Target, a sugar-binding domain-containing protein from Bradyrhizobium sp.: LPFLMSSEKERDQMLRLQPIAHVRALAAKADVRLVGIGQMDQHAQILVDGFVTREELHDMMRRGAAGELTGWVFDTAGKIIDGGTNRRLTSVPPRIPAAALTVGAAVGKGKIPAIKAALKGRLINGLITDEATAAAILRG

Starting minibinder, 82 residues: SDISLEIQRDPEDDTLVINIRMKDFTKEEVRKIVRNIVEDILDLDEDEKVKIRIKNDKEEVEIDLVIKDGDISIEIDYKKLN

Here is the predicted structure of the unmutated complex.
Amino acid sequence: LPFLMSSEKERDQMLRLQPIAHVRALAAKADVRLVGIGQMDQHAQILVDGFVTREELHDMMRRGAAGELTGWVFDTAGKIIDGGTNRRLTSVPPRIPAAALTVGAAVGKGKIPAIKAALKGRLINGLITDEATAAAILRG
Amino acid sequence: SDISLEIQRDPEDDTLVINIRMKDFTKEEVRKIVRNIVEDILDLDEDEKVKIRIKNDKEEVEIDLVIKDGDISIEIDYKKLN
Repeated sequence: LPFLMSSEKERDQMLRLQPIAHVRALAAKADVRLVGIGQMDQHAQILVDGFVTREELHDMMRRGAAGELTGWVFDTAGKIIDGGTNRRLTSVPPRIPAAALTVGAAVGKGKIPAIKAALKGRLINGLITDEATAAAILRG
Repeated sequence: SDISLEIQRDPEDDTLVINIRMKDFTKEEVRKIVRNIVEDILDLDEDEKVKIRIKNDKEEVEIDLVIKDGDISIEIDYKKLN
């Protein structure tokens, strides 16, 4: 995940680089966004792919993590969690409420808490998912 | 199963449109689905305009839901399709 830096200091240094600043400006101006929603449990893709350590994941879980979107970790109300791995991100933070069409894509029962939180927190205003996940969300 | 869910924000009037296709549904199932959406998906502290459509080949239910200043108003319209 190229937008998750190894430290807050490195994130701050990277954000001052002109090419990264240009990419952030373009992403912030996008009219339509399609974003993946990730679970924040032992099966989290960011842990599997090595972008965070197990201790960092557990720290975010202790902080109330329900899910992540573009690396940004949020709680069950969809509120971006203060601190932790979020201090190392260079990606464009989610707008709250999302100002452009921002469609979340997610499949699987493990993602349901993250999907519900993202919708509740207005981090997304559209959703793509499969029939099984849809049924679980709707029937509760 | 034979259920689908599509959620999209309407860019013209900022309405959150929730389209649900279900092979069979009862009025009680409609009420449960609306309750789950309100409780699990919507932030009741924020003003919101929501349109929920639940349909199959025979009928459609259209629910207009408005959250304003913490109050929820709901209008349900049952329609037969030919």

The site is a target strand and its neighbouring helices. The binder's first strand pairs with it through backbone hydrogen bonds, from I7 to target L127 and from R9 to target N125. Binder I3, L5, I20 and I37 gather around target L138, while acidic binder residues meet target K116 and R122. All structures and binding effects here are computed from modelled interfaces, not measured. Each trial changes the current lead, initially the starting minibinder.

Trial 1, I3R/L42M, is predicted to bind far worse. Binder I3 lies against target A135 and L138, whereas L42 only grazes target K120. The variant cannot be placed reliably, plausibly because arginine brings a charge onto a nonpolar patch.

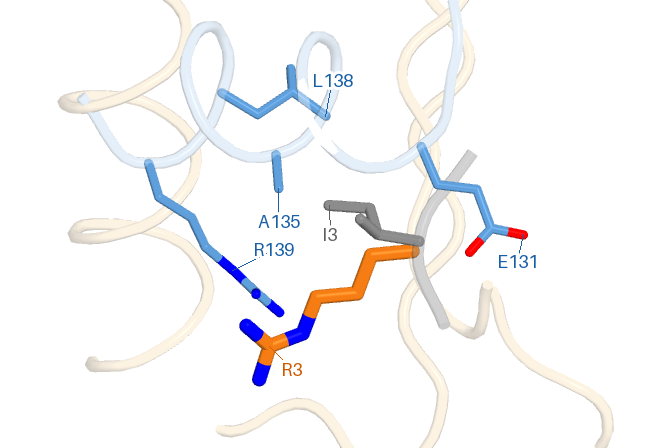
I3R laid onto the earlier pose near target E131, A135, L138 and R139, with the old side chain gray, the new one orange and target residues blue. Only one of the repeated predictions is pictured each time, with dashes for its possible hydrogen bonds; the text follows the consensus of the predictions, so the two can differ.

In trial 2, L5S/L42I/E46D, predicted binding is much weaker, with no dependable pose. A small, polar serine probably cannot cover target A134 and L138 as binder L5 does. Shortening E46 may also strain its salt bridge to target R122.

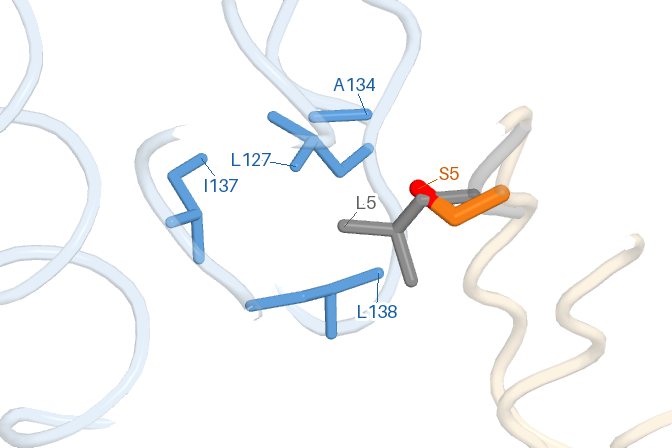
L5S overlaid on the earlier pose, with target L127, A134, I137 and L138.

Trial 3, I3H/M22E/I41V, is predicted to be severely damaging and leaves the binder's placement uncertain. Histidine is a more polar partner for target A135 and L138, and valine has less reach toward target L119. M22 hardly meets the target, so a charge there may instead disturb the binder's fold.

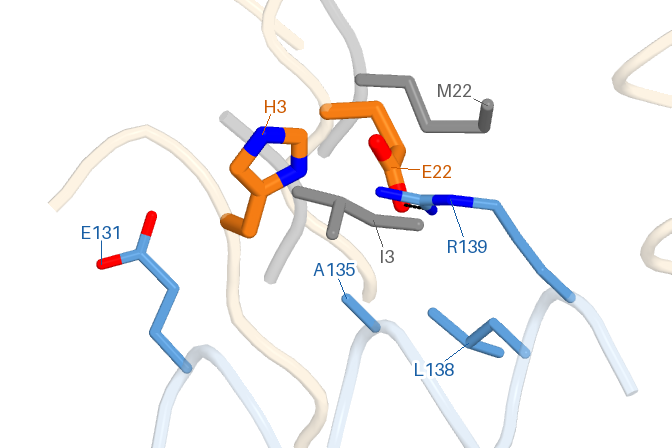
I3H and M22E beside target E131, A135, L138 and R139.

Trial 4, I7W/Q8H/D47W, is predicted to impair binding sharply. Binder I7 fits against target L119, G126 and L127, while Q8 and D47 make only glancing contact. No convincing complex emerges, perhaps because tryptophan at position 7 is too bulky to let the strands pair.

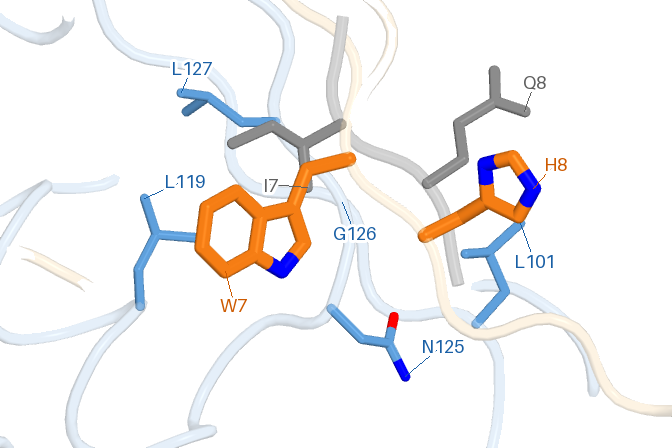
I7W and Q8H with target L101, L119, N125, G126 and L127.

With I37A/E46Y/D47G in trial 5, predicted binding is far weaker. Alanine removes most of the binder side chain resting on target L138, and tyrosine removes a charge paired with target R122. Either loss could explain why the variant finds no settled pose.

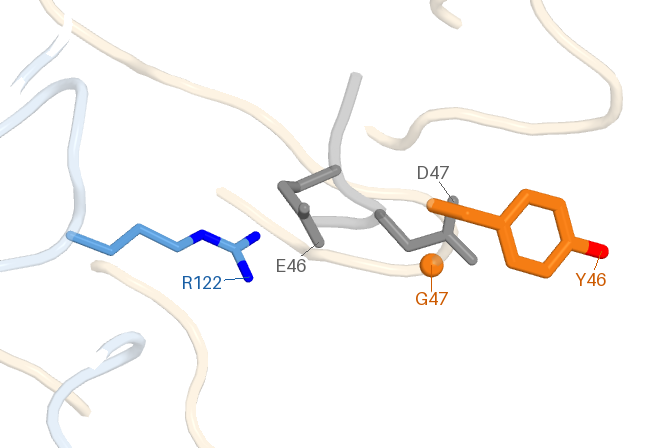
E46Y and D47G superimposed on the earlier pose beside target R122.

Trial 6, R9E/K32F/E48Q, is predicted to bind much worse, and its position on the target is unresolved. Reversing the charge of binder R9 might be expected to ease repulsion from target R122. However, R9 also lies against target N125, and E48Q gives up a salt bridge to target R122, so the costs may outweigh any relief. Binder K32 merely brushes target R139.

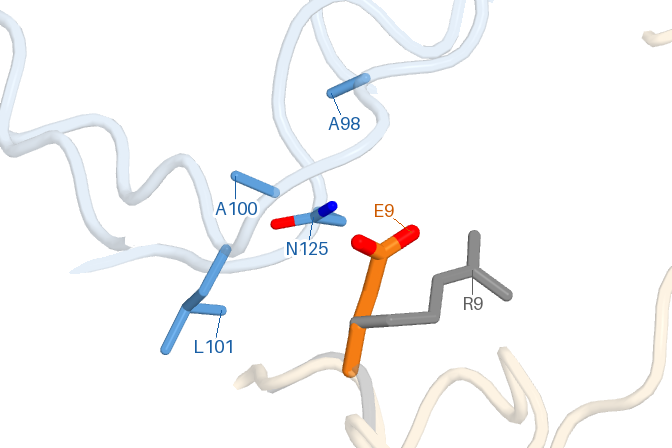
R9E laid onto the earlier pose, with target A98, A100, L101 and N125.

Trial 7, P11L/T15I/E28K, is predicted to improve binding. The binder's loop proline has no lasting contact, but leucine reaches target A100 and L101. Positions 15 and 28 have no steady contact before or after, so the added nonpolar packing is the likeliest cause, though it is not tested alone. All three changes carry into the current lead.

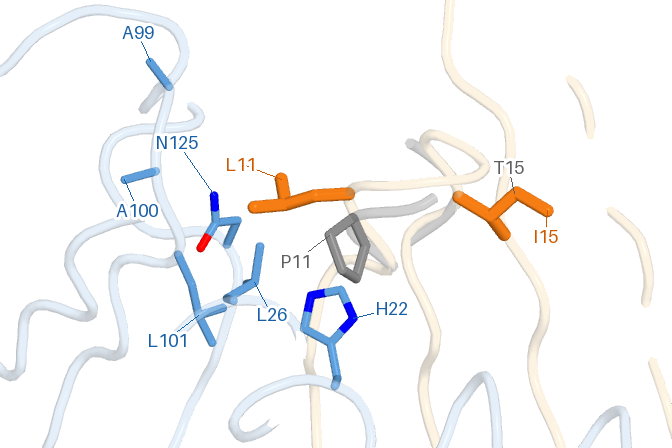
P11L and T15I, with the old binder laid onto the new pose, near target H22, L26, A99, A100, L101 and N125.

Trial 8, D40W/D43E, is predicted to be highly damaging. D40, on the binder's helix, forms a salt bridge with target K116, and D43 rests against target K120. The variant has no trustworthy pose, and replacing that salt bridge with a large neutral ring seems the more disruptive change.

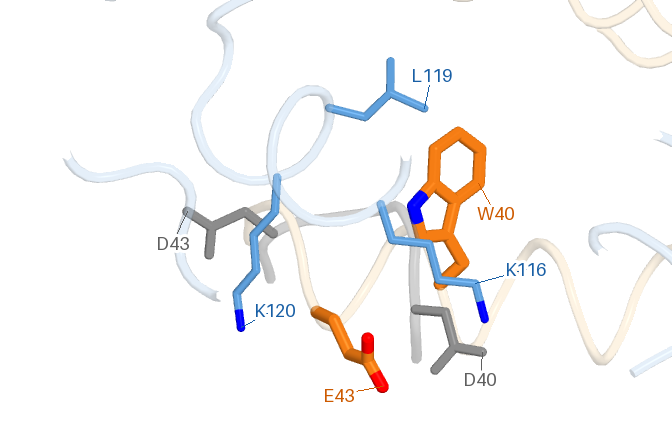
D40W and D43E alongside target K116, L119 and K120.

For trial 9, R9M/D10L/D40H, predicted binding is much weaker, with no clear placement. The binder again loses the acid facing target K116 and alters the side chain against target N125, and either may matter. Binder D10 has no regular partner on the target.

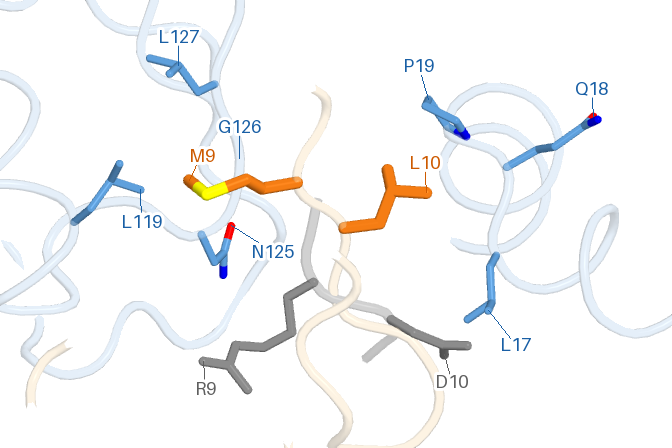
R9M and D10L overlaid on the earlier pose, near target P19, L119, N125 and L127.

Trial 10, D57N/I76E, is predicted to be advantageous and becomes the current lead. Neither position holds a contact with the target before or after. Elsewhere, binder E46 regains the packing against target R122 seen at the start, but the contacts do not really explain the gain.

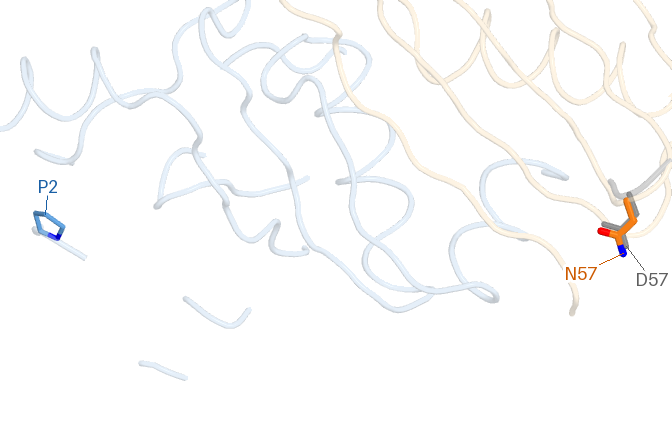
D57N shown with target P2.

Trial 11, E39N/D43N, is predicted to be tolerated, with binding about the same. Binder position 39 keeps its hydrogen bond to target K120, which it makes through the backbone, and N43 sits more closely against that lysine than D43 does. These two negative charges therefore seem dispensable. The current lead stays as it is.

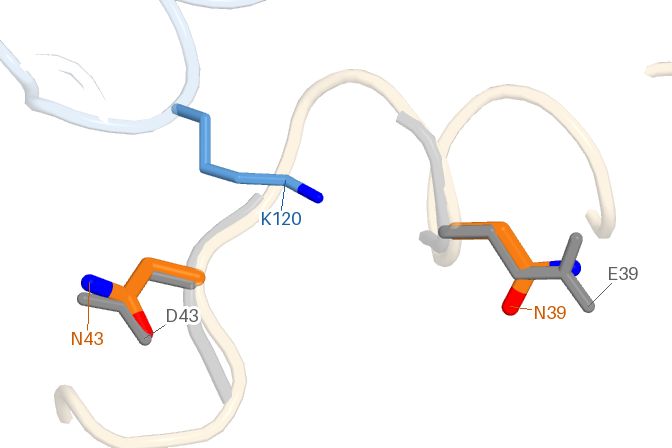
E39N and D43N next to target K120.

Trial 12, L5V/L11V/I41Q, is predicted to impair binding heavily, and no reliable pose results. The valines shorten the side chains reaching target A134 and L138 on one side and target A100 and L101 on the other. Glutamine puts a polar group by target L119, so nonpolar packing probably suffers across the site.

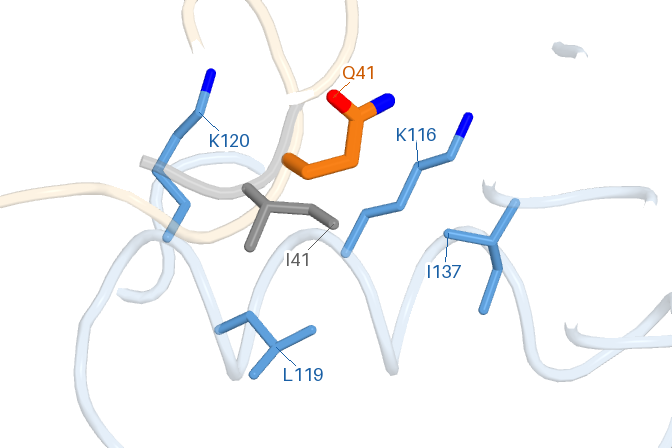
I41Q laid onto the earlier pose among target K116, L119, K120 and I137.

In trial 13, I41L/E46Y is predicted to bind far worse, leaving the complex ill defined. Leucine keeps the nonpolar character of binder I41, which touches target L119, but branches differently. Tyrosine cannot replace the salt bridge from E46 to target R122, which is chemically the larger loss.

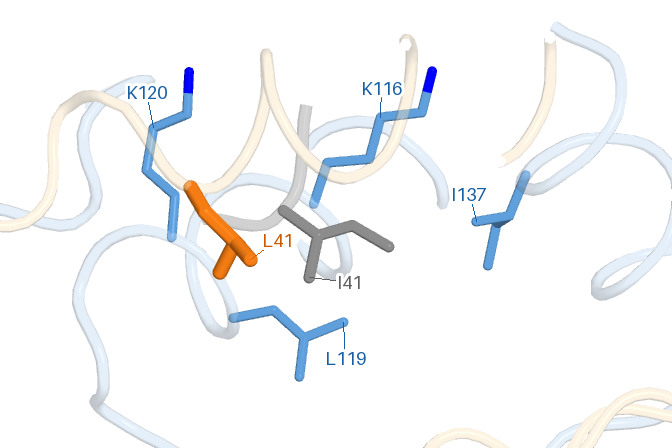
I41L superimposed on the earlier pose, with target K116, L119, K120 and I137.

Trial 14, I7V/I41L/E46W, is predicted to be very damaging. Binder V7 keeps the backbone bond to target L127 but loses target G126. W46 lies on target L119 and K120 instead of R122, and binder L41 has no stable contact. The binder shifts, gaining contacts that include a salt bridge from D14 to target R122, while Q8 and L11 leave the target's A100–L101 patch. The tryptophan may be competing for the surface that position 41 normally occupies.

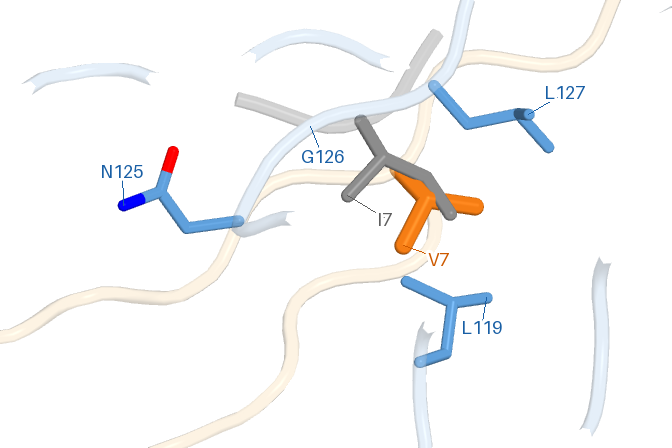
I7V beside target L119, N125, G126 and L127.

With trial 15, L16Y/D43E/D47H, predicted binding is far weaker and the pose is uncertain. Binder L16 sits against target N125, where tyrosine may crowd the strand pairing. D47 bonds to target R122 through its backbone and D43 only skims target K120, so their roles are less clear.

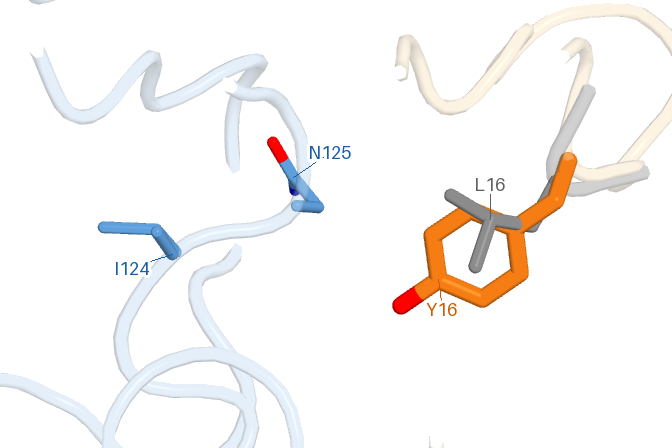
L16Y with target I124 and N125.

Trial 16, R9H/L11M/L42R, is predicted to bind much worse. It alters the binder side chains against target N125, A100 and L101, and adds a positive charge near target K120. Poorer fit and repulsion are both plausible, but there is no credible pose to distinguish them.

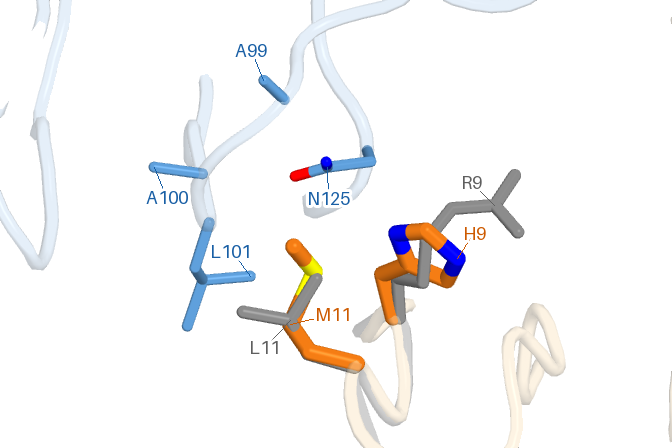
R9H and L11M overlaid on the earlier pose, near target A99, A100, L101 and N125.

Trial 17, Q8L/I41L/E59K, is predicted to bind better and becomes the current lead. Where binder Q8 touches target L101, leucine also reaches target L26. Binder L41 keeps target L119 and the backbone bond to K120, and adds target K116 and I137. Binder E6 gains a hydrogen bond to target H22, while position 59 stays out of contact. Broader nonpolar packing probably helps, though no change is isolated. Because I41L is accepted here, its companion changes, especially those at binder E46, look more likely to explain trials 13 and 14.

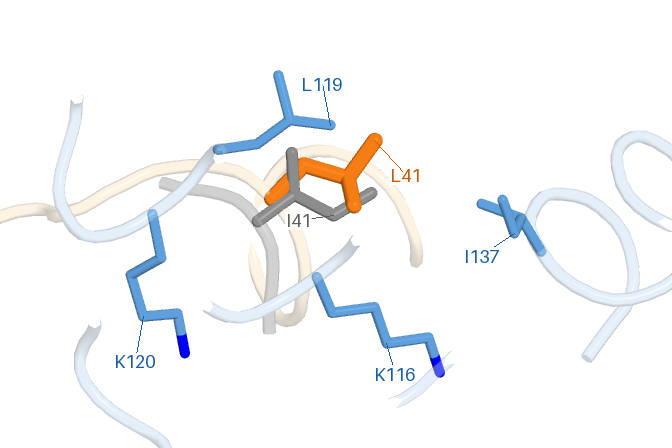
I41L among target K116, L119, K120 and I137.

The best design carries Q8L/P11L/T15I/E28K/I41L/D57N/E59K/I76E. Its interface is modelled with confidence, and its predicted binding is far stronger than that of the starting minibinder.

Final sequence: SDISLEILRDLEDDILVINIRMKDFTKKEVRKIVRNIVEDLLDLDEDEKVKIRIKNNKKEVEIDLVIKDGDISIEEDYKKLN

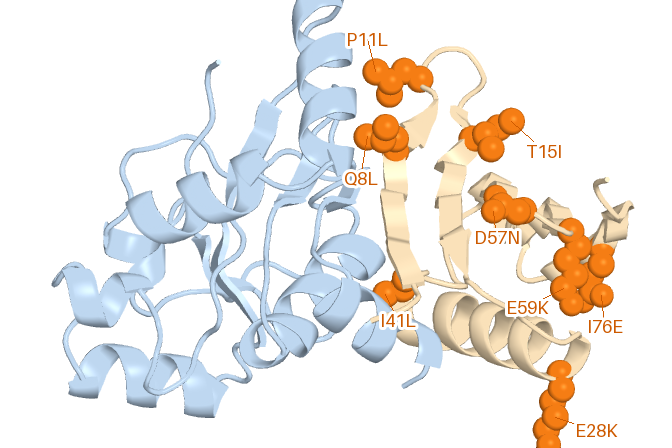
The whole final complex, with the target pale blue, the binder pale orange and side chains that differ from the start as orange spheres.

Against this target, the predictions favor a binder strand that pairs with the backbone of target N125 and L127, surrounded by medium-sized aliphatic side chains. Binder I3, L5, I20, I33 and I37 cover the area around target L138, and binder I7 and L41 cover target L119. Leucines at binder positions 8 and 11 extend the interface over target L26, A100 and L101, while binder R9 and L16 rest on target N125. At the rim, the predictions favor acids that form salt bridges: binder D40 with target K116, and binder E46 and E48 with target R122. Binder positions 39 and 43 can be neutral.

The predictions disfavor charged, polar or smaller side chains in the nonpolar core, bulky aromatics at binder positions 7, 16, 40 and 46, and loss of the salt-bridging acids. Every trial combines changes, so these preferences for individual positions remain inferences.